The target was a Granulicella protein of the AbrB family, annotated as containing a looped-hinge helix DNA-binding domain. Its largely helical site offered aromatic and aliphatic side chains interspersed with charged ones. The binder was a three-helix miniprotein of 65 residues. All structures and outcomes described here were predicted by computation, and none was measured.

Target sequence: METIKMGKRGTIVLPAKLRKQFGLEDGSLLNVDVVDGKISIRPAYAYEPEVWSDEERSYFILINSMTKEEWDRNLPDVLEMGIDPANIRGLSPSHRDTLPTEAEWDAHFRTAREKRSA

Starting binder, the first reference: LSLPGVKNFLVKAAEEIDDPDEFEKIIDEAKKFKEKVKKKDKLLGKIVQQNIDKAQRGHKLFMGL

Here is the predicted structure of the unmutated complex.
Amino acid sequence: METIKMGKRGTIVLPAKLRKQFGLEDGSLLNVDVVDGKISIRPAYAYEPEVWSDEERSYFILINSMTKEEWDRNLPDVLEMGIDPANIRGLSPSHRDTLPTEAEWDAHFRTAREKRSA
Amino acid sequence: LSLPGVKNFLVKAAEEIDDPDEFEKIIDEAKKFKEKVKKKDKLLGKIVQQNIDKAQRGHKLFMGL
Repeated sequence: METIKMGKRGTIVLPAKLRKQFGLEDGSLLNVDVVDGKISIRPAYAYEPEVWSDEERSYFILINSMTKEEWDRNLPDVLEMGIDPANIRGLSPSHRDTLPTEAEWDAHFRTAREKRSA
Repeated sequence: LSLPGVKNFLVKAAEEIDDPDEFEKIIDEAKKFKEKVKKKDKLLGKIVQQNIDKAQRGHKLFMGL
């Protein structure tokens, strides 16, 4: 049980323990209503969607491709969703060009191991 | 959902990490993240698994295995 004091203009401060428990931060929105004769306070922000949008999913798929080969393997899933990668906000049209090949990716770790052993 | 966090660790591991324990930590964190994502979206869980596999391969190559 937490006791809080009402301040000027009906202000209240939610205890830090409750804020942490419910993931509330500065700027979080709360709904306040009366339920069964009690004041009910609950988060009002839209929950993270249970299912991401196809654009969000496509961004995740492509940005998490780590090599040119993975990009090419993953791209059909994006195209099947009807998403043109050129239209994904936050993803450069030339992003694939910045990715290493699988061989280059592997060579990086072999070089790092040799450097550490030296 | 902020989704690039797992990749950022794996890219850092590929470029900057020279400590085997950091690979193991990154892989463990990615596995926890995979379970969260998989509950909501099976396809995205597959992508996180691809990241885990890439990290494990990087780990093996770094260790000379």

## Trial 1: Position 15

Under E15Y, predicted affinity did not move appreciably. The binder's Glu15, in the first helix, had only grazed target His108, whereas tyrosine lay against His108, Phe109 and Ala112. The extra packing brought no evident benefit, and the edit was dropped.

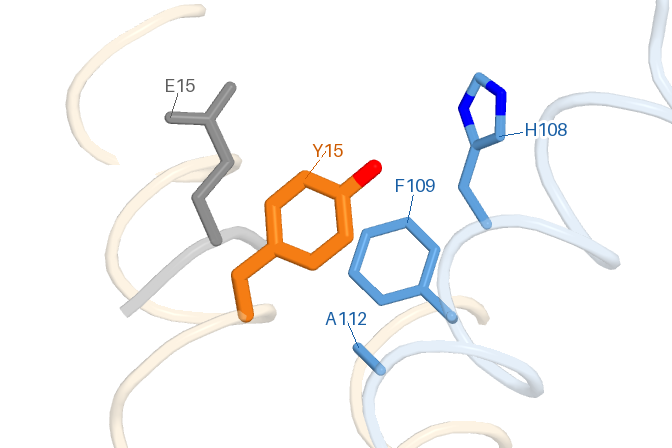
E15Y beside target His108, Phe109 and Ala112, with the old side chain gray, the new one orange and target residues blue. In every panel, a dashed line is a polar contact in that particular model; the text follows the consensus of the predictions, so the two can differ.

## Trial 2: Position 50

Q50E was also computed to be neutral and was set aside. In the third helix, the binder's Gln50 had hydrogen-bonded to target Asn74, while glutamate merely brushed Glu70, Arg73 and Asn74. That bond appeared dispensable.

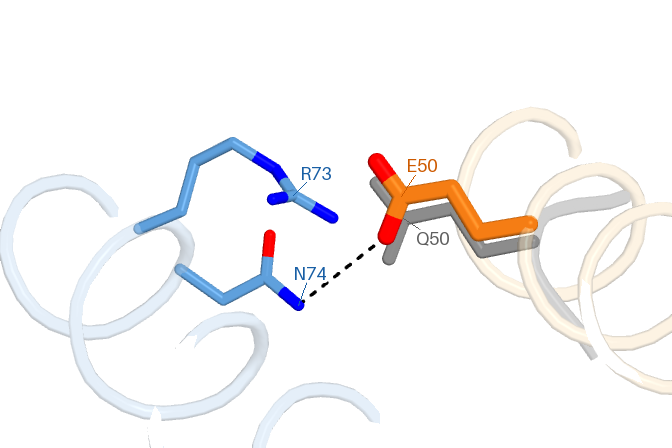
Q50E with target Arg73 and Asn74.

## Trial 3: Positions 1 and 50

When L1F/Q50P was made, predicted binding went down, and the pair was discarded. The binder's terminal Leu1 had rested on target Trp52, but phenylalanine found no stable partner. Pro50 lost the bond to target Asn74. Since glutamate had lost it harmlessly, helix distortion by proline or the missing Trp52 contact seemed likelier causes.

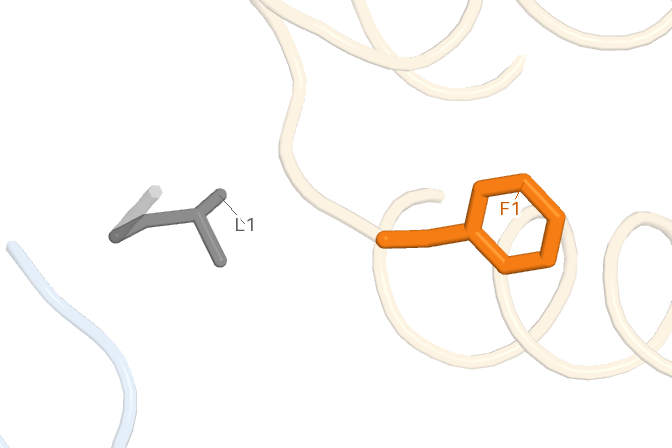
L1F, with no target residue near enough to draw.

## Trial 4: Position 58

The G58A variant seemed, in the model, to bind about as strongly as the reference. The added methyl group turned the third helix's faint contact with target Trp105 and Phe109 into packing. Alanine fitted without a clear advantage and was not kept.

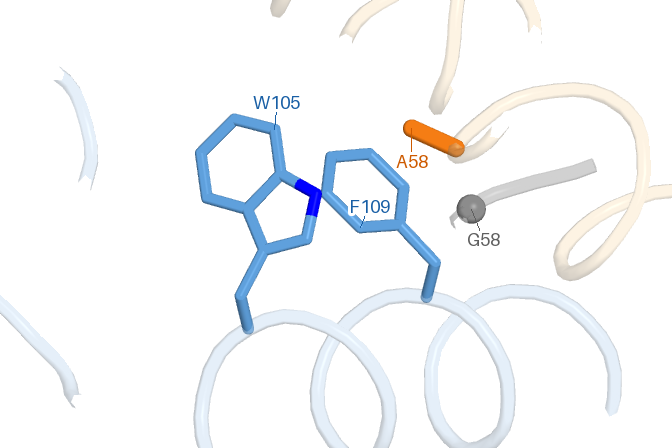
G58A with target Trp105 and Phe109.

## Trial 5: Position 18

After D18Q, the binder was expected to hold on about as tightly as before. Its loop residue Asp18 had skimmed target Arg116, and Gln18 formed a backbone hydrogen bond with it. Such a bond needs no particular side chain, and aspartate stayed.

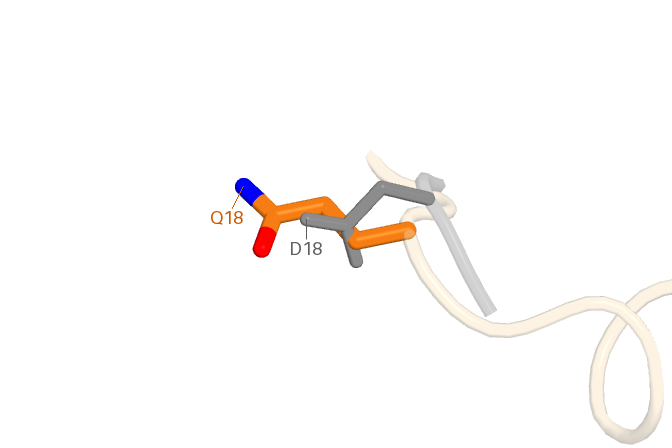
D18Q, with no target residue within drawing range.

## Trial 6: Position 6

Predicted affinity following V6I increased, and this variant became the reference. Val6, in the binder's first helix, had no consistent target contact, and isoleucine only just reached target Asn64. Contacts shifted elsewhere, including new packing of binder Val11 on target Met66, but similar shifts had accompanied neutral edits. The contacts therefore left the gain unexplained.

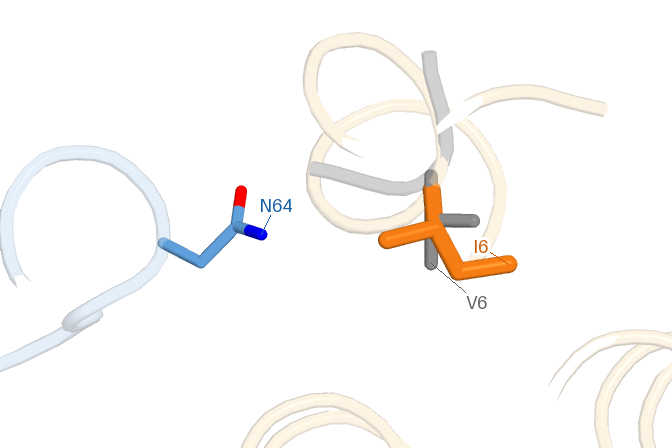
V6I with target Asn64.

## Trial 7: Positions 43 and 44

Under L43M/L44Q, computed affinity moved downward, and both third-helix leucines were retained. Met43 kept leucine's contact with target Ile61 but lost Asp77. Leu44 had nestled among target Trp52, Arg57, Phe60 and Ile61; glutamine gave up Ile61 and hydrogen-bonded to the Arg57 backbone. A polar amide probably suited this greasy patch poorly, although neither edit was tested alone.

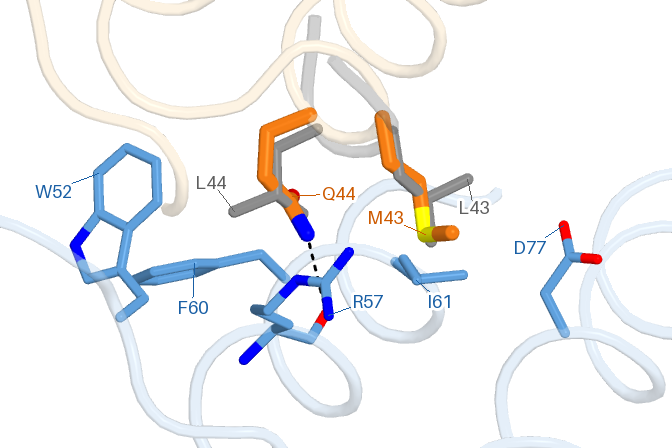
L43M/L44Q with target Trp52, Arg57, Phe60, Ile61 and Asp77.

## Trial 8: Positions 15 and 44

For E15M/L44M, the modelled verdict was neutral, leaving the reference unchanged. Met15 traded glutamate's hydrogen bond to target His108, present in this reference, for packing, and still touched Phe109. Met44 preserved all of leucine's partners, suggesting that another flexible hydrophobic side chain could serve there.

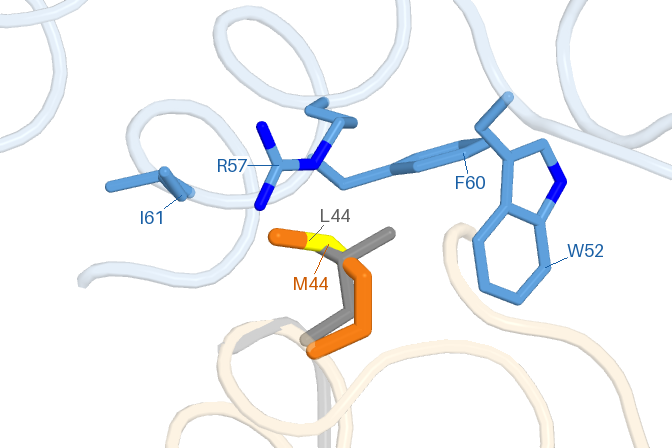
L44M with target Trp52, Arg57, Phe60 and Ile61.

## Trial 9: Positions 7 and 41

With K7Y/D41Q, predicted binding fell sharply, and neither edit was kept. The binder's Lys7, in the first helix, had hydrogen-bonded to the backbone of target Ile63 and Ser65 and lain along Asn64 and Met66; tyrosine retained only Met66. In the binder's loop, Gln41 still touched target Trp52 and Arg57 but lacked aspartate's salt bridge to the arginine. Either loss of polar pairing could have been responsible.

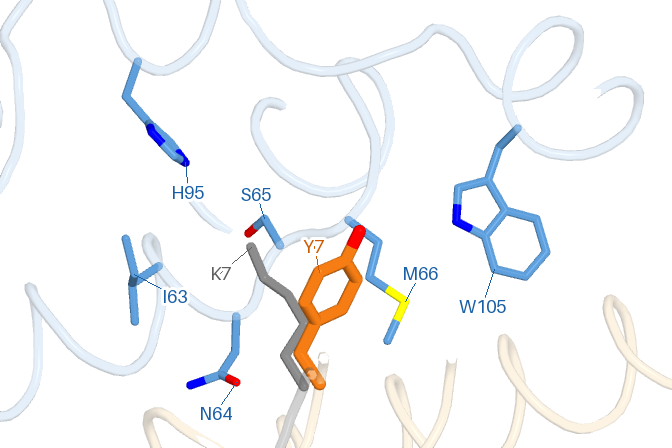
K7Y with target Ile63, Asn64, Ser65, Met66, His95 and Trp105.

## Trial 10: Positions 44 and 46

The L44K/K46L variant appeared, by computation, to bind far less strongly than the reference and was dropped. Of leucine's target partners, Lys44 kept only Trp52. Leu46 lost the salt bridge that lysine had made with target Asp77. The exchange put a charge on a hydrophobic patch and removed one from beside an acid, both plausible penalties.

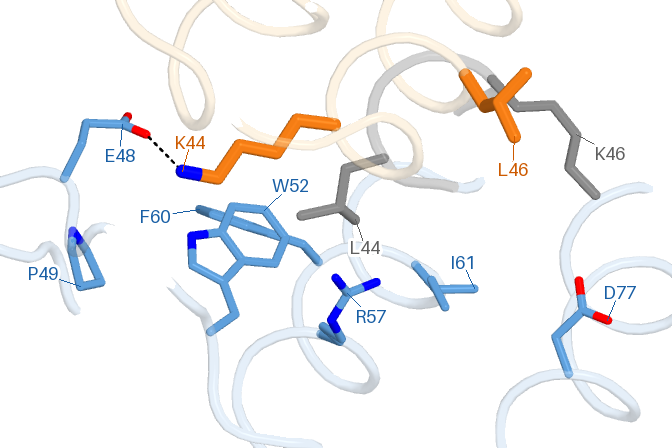
L44K/K46L with target residues including Trp52, Arg57, Phe60, Ile61 and Asp77.

## Trial 11: Positions 15 and 61

After E15F/L61I, the binder was predicted to hold the target more tightly, and both edits entered the reference. Phe15 replaced the hydrogen bond to target His108 with packing across His108, Phe109 and Ala112. Near the end of the third helix, Leu61 had touched only target Asp106, whereas isoleucine also reached Phe109 and Arg110. Tyrosine at 15 had made the same contacts as phenylalanine without benefit, which hinted at a role for Ile61, though this trial could not divide the credit.

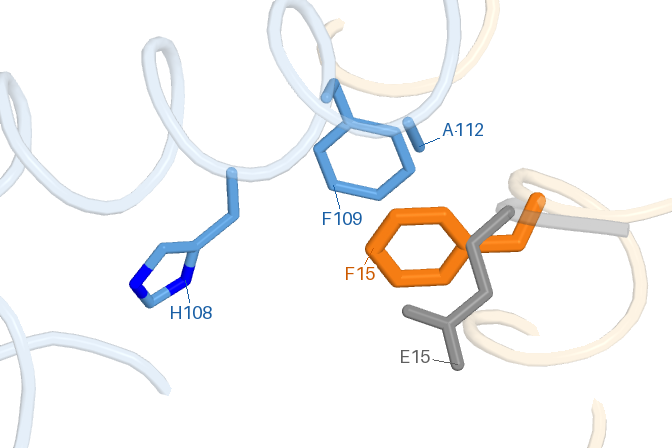
E15F with target His108, Phe109 and Ala112.

## Trial 12: Positions 3 and 54

Modelled affinity following L3V/K54F increased, and both edits were carried forward. Val3, in the first helix, kept leucine's contacts with target Trp52, Phe60 and Asn64. In the third helix, Phe54 surrendered lysine's salt bridges to target Glu70 and Glu102, kept Met66, Thr67 and Trp105, and added Phe109. An aromatic ring may have suited this hydrophobic cluster better than a charge, but its contribution was not isolated.

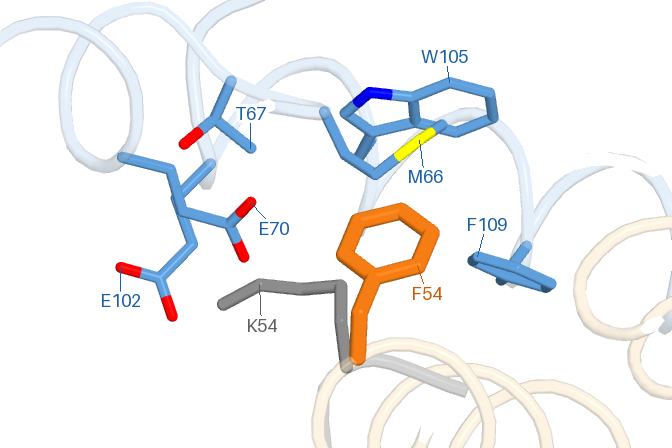
K54F with target Met66, Thr67, Glu70, Glu102, Trp105 and Phe109.

## Trial 13: Positions 14 and 57

Under A14P/R57Y, predicted affinity moved steeply downward, and the reference stood. Pro14 added target Trp105 to alanine's contact with Phe109, but placed a helix breaker in the first helix. The binder's Arg57 had formed salt bridges with target Glu102 and Asp106; tyrosine offered only a hydrogen bond to Asp106 and packing on Phe109. The binder also shifted on the target, possibly through lost charge pairing, backbone strain or both.

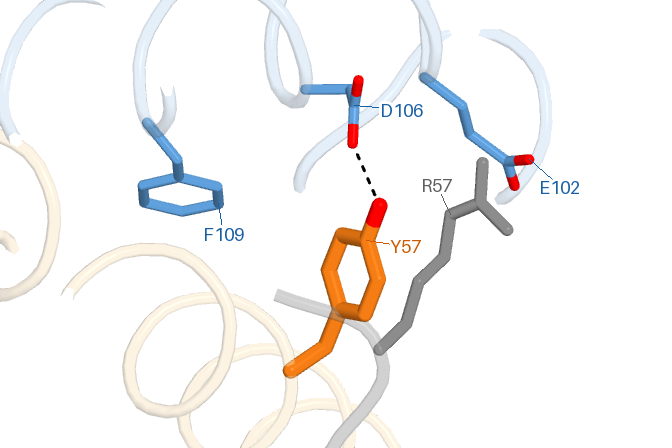
R57Y with target Glu102, Asp106 and Phe109.

## Trial 14: Position 61

For I61L, the computed verdict was a large loss, so isoleucine stayed. Leucine retained target Asp106 but lost Phe109, Arg110 and a backbone hydrogen bond to Arg113, while some distant first-helix contacts also disappeared. This single reversal isolated the value of the binder's Ile61 in this background. As the residues are isomers, the position of the branch presumably mattered.

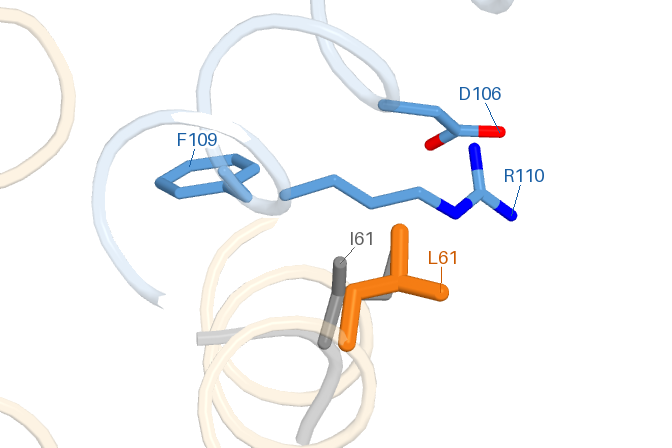
I61L with target Asp106, Phe109 and Arg110.

## Trial 15: Position 62

When F62K was made, predicted binding stayed put, and the edit was not adopted. Near the binder's C-terminus, Phe62 had lain against target Ala112, Arg113 and Arg116, with a backbone hydrogen bond to the last. Lysine kept only the packing on Ala112 and Arg116, so the ring seemed unnecessary.

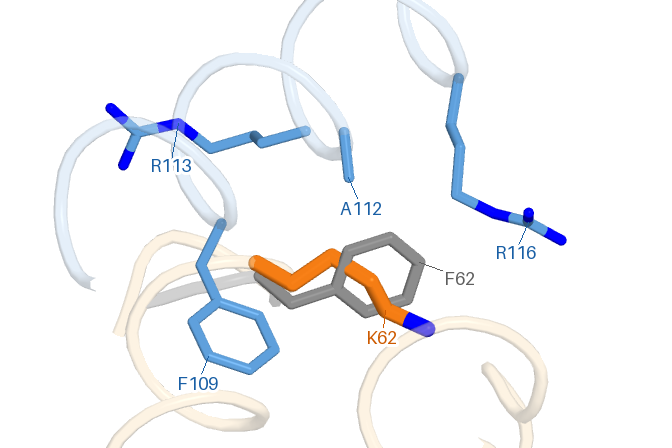
F62K with target Phe109, Ala112, Arg113 and Arg116.

## Trial 16: Positions 8 and 62

The N8Y/F62K variant was modelled to bind about as strongly as the reference, which was retained. Neither asparagine nor tyrosine at position 8, in the first helix, engaged the target steadily. Lys62 now rested on target Ala112 and Arg113, again suggesting a tolerant position.

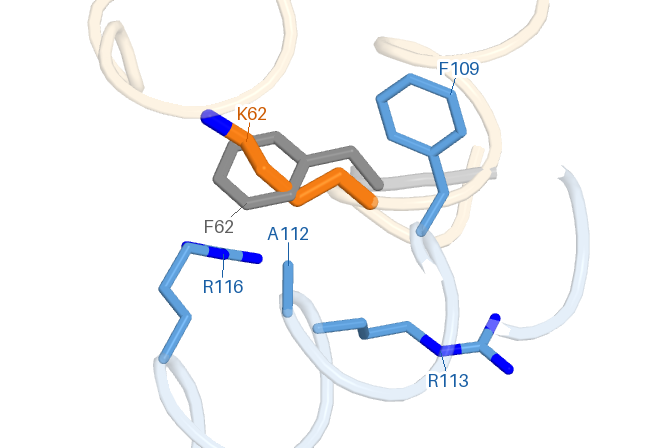
F62K, from the N8Y/F62K variant, with target Phe109, Ala112, Arg113 and Arg116.

## What the predictions favored

The best design came from trial 12 and carried L3V/V6I/E15F/K54F/L61I. It was predicted to bind far better than the starting binder, through a confidently modelled interface.

Final binder: LSVPGIKNFLVKAAFEIDDPDEFEKIIDEAKKFKEKVKKKDKLLGKIVQQNIDFAQRGHKIFMGL

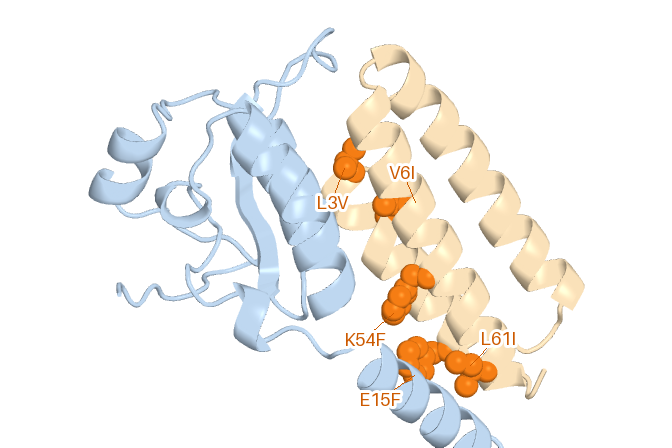
The final complex, with the target pale blue, the binder pale orange and the changed side chains as orange spheres.

The predictions favored hydrophobic cover over two target patches. Around target Trp52, Phe60 and Ile61, the binder used Val3, Leu43 and Leu44, with methionine apparently tolerated at 44. Around target Met66, Trp105 and Phe109, it used Phe15, Phe54 and Ile61. Isoleucine at 61 and at 6 had the clearest individual support, though the latter hardly touched the target.

They also favored keeping binder Lys7 beside target Ile63 and Asn64, along with complementary charges: binder Asp41 for target Arg57, binder Lys46 for target Asp77, and binder Arg57 for target Glu102 and Asp106. Each of these was replaced only alongside another edit, so its individual worth remained uncertain.

Binder positions 8, 18, 50, 58 and 62 accepted some change without gain. The predictions argued against leucine at 61 and, on evidence from paired edits, against polar or charged side chains at 44 and proline within the binding helices.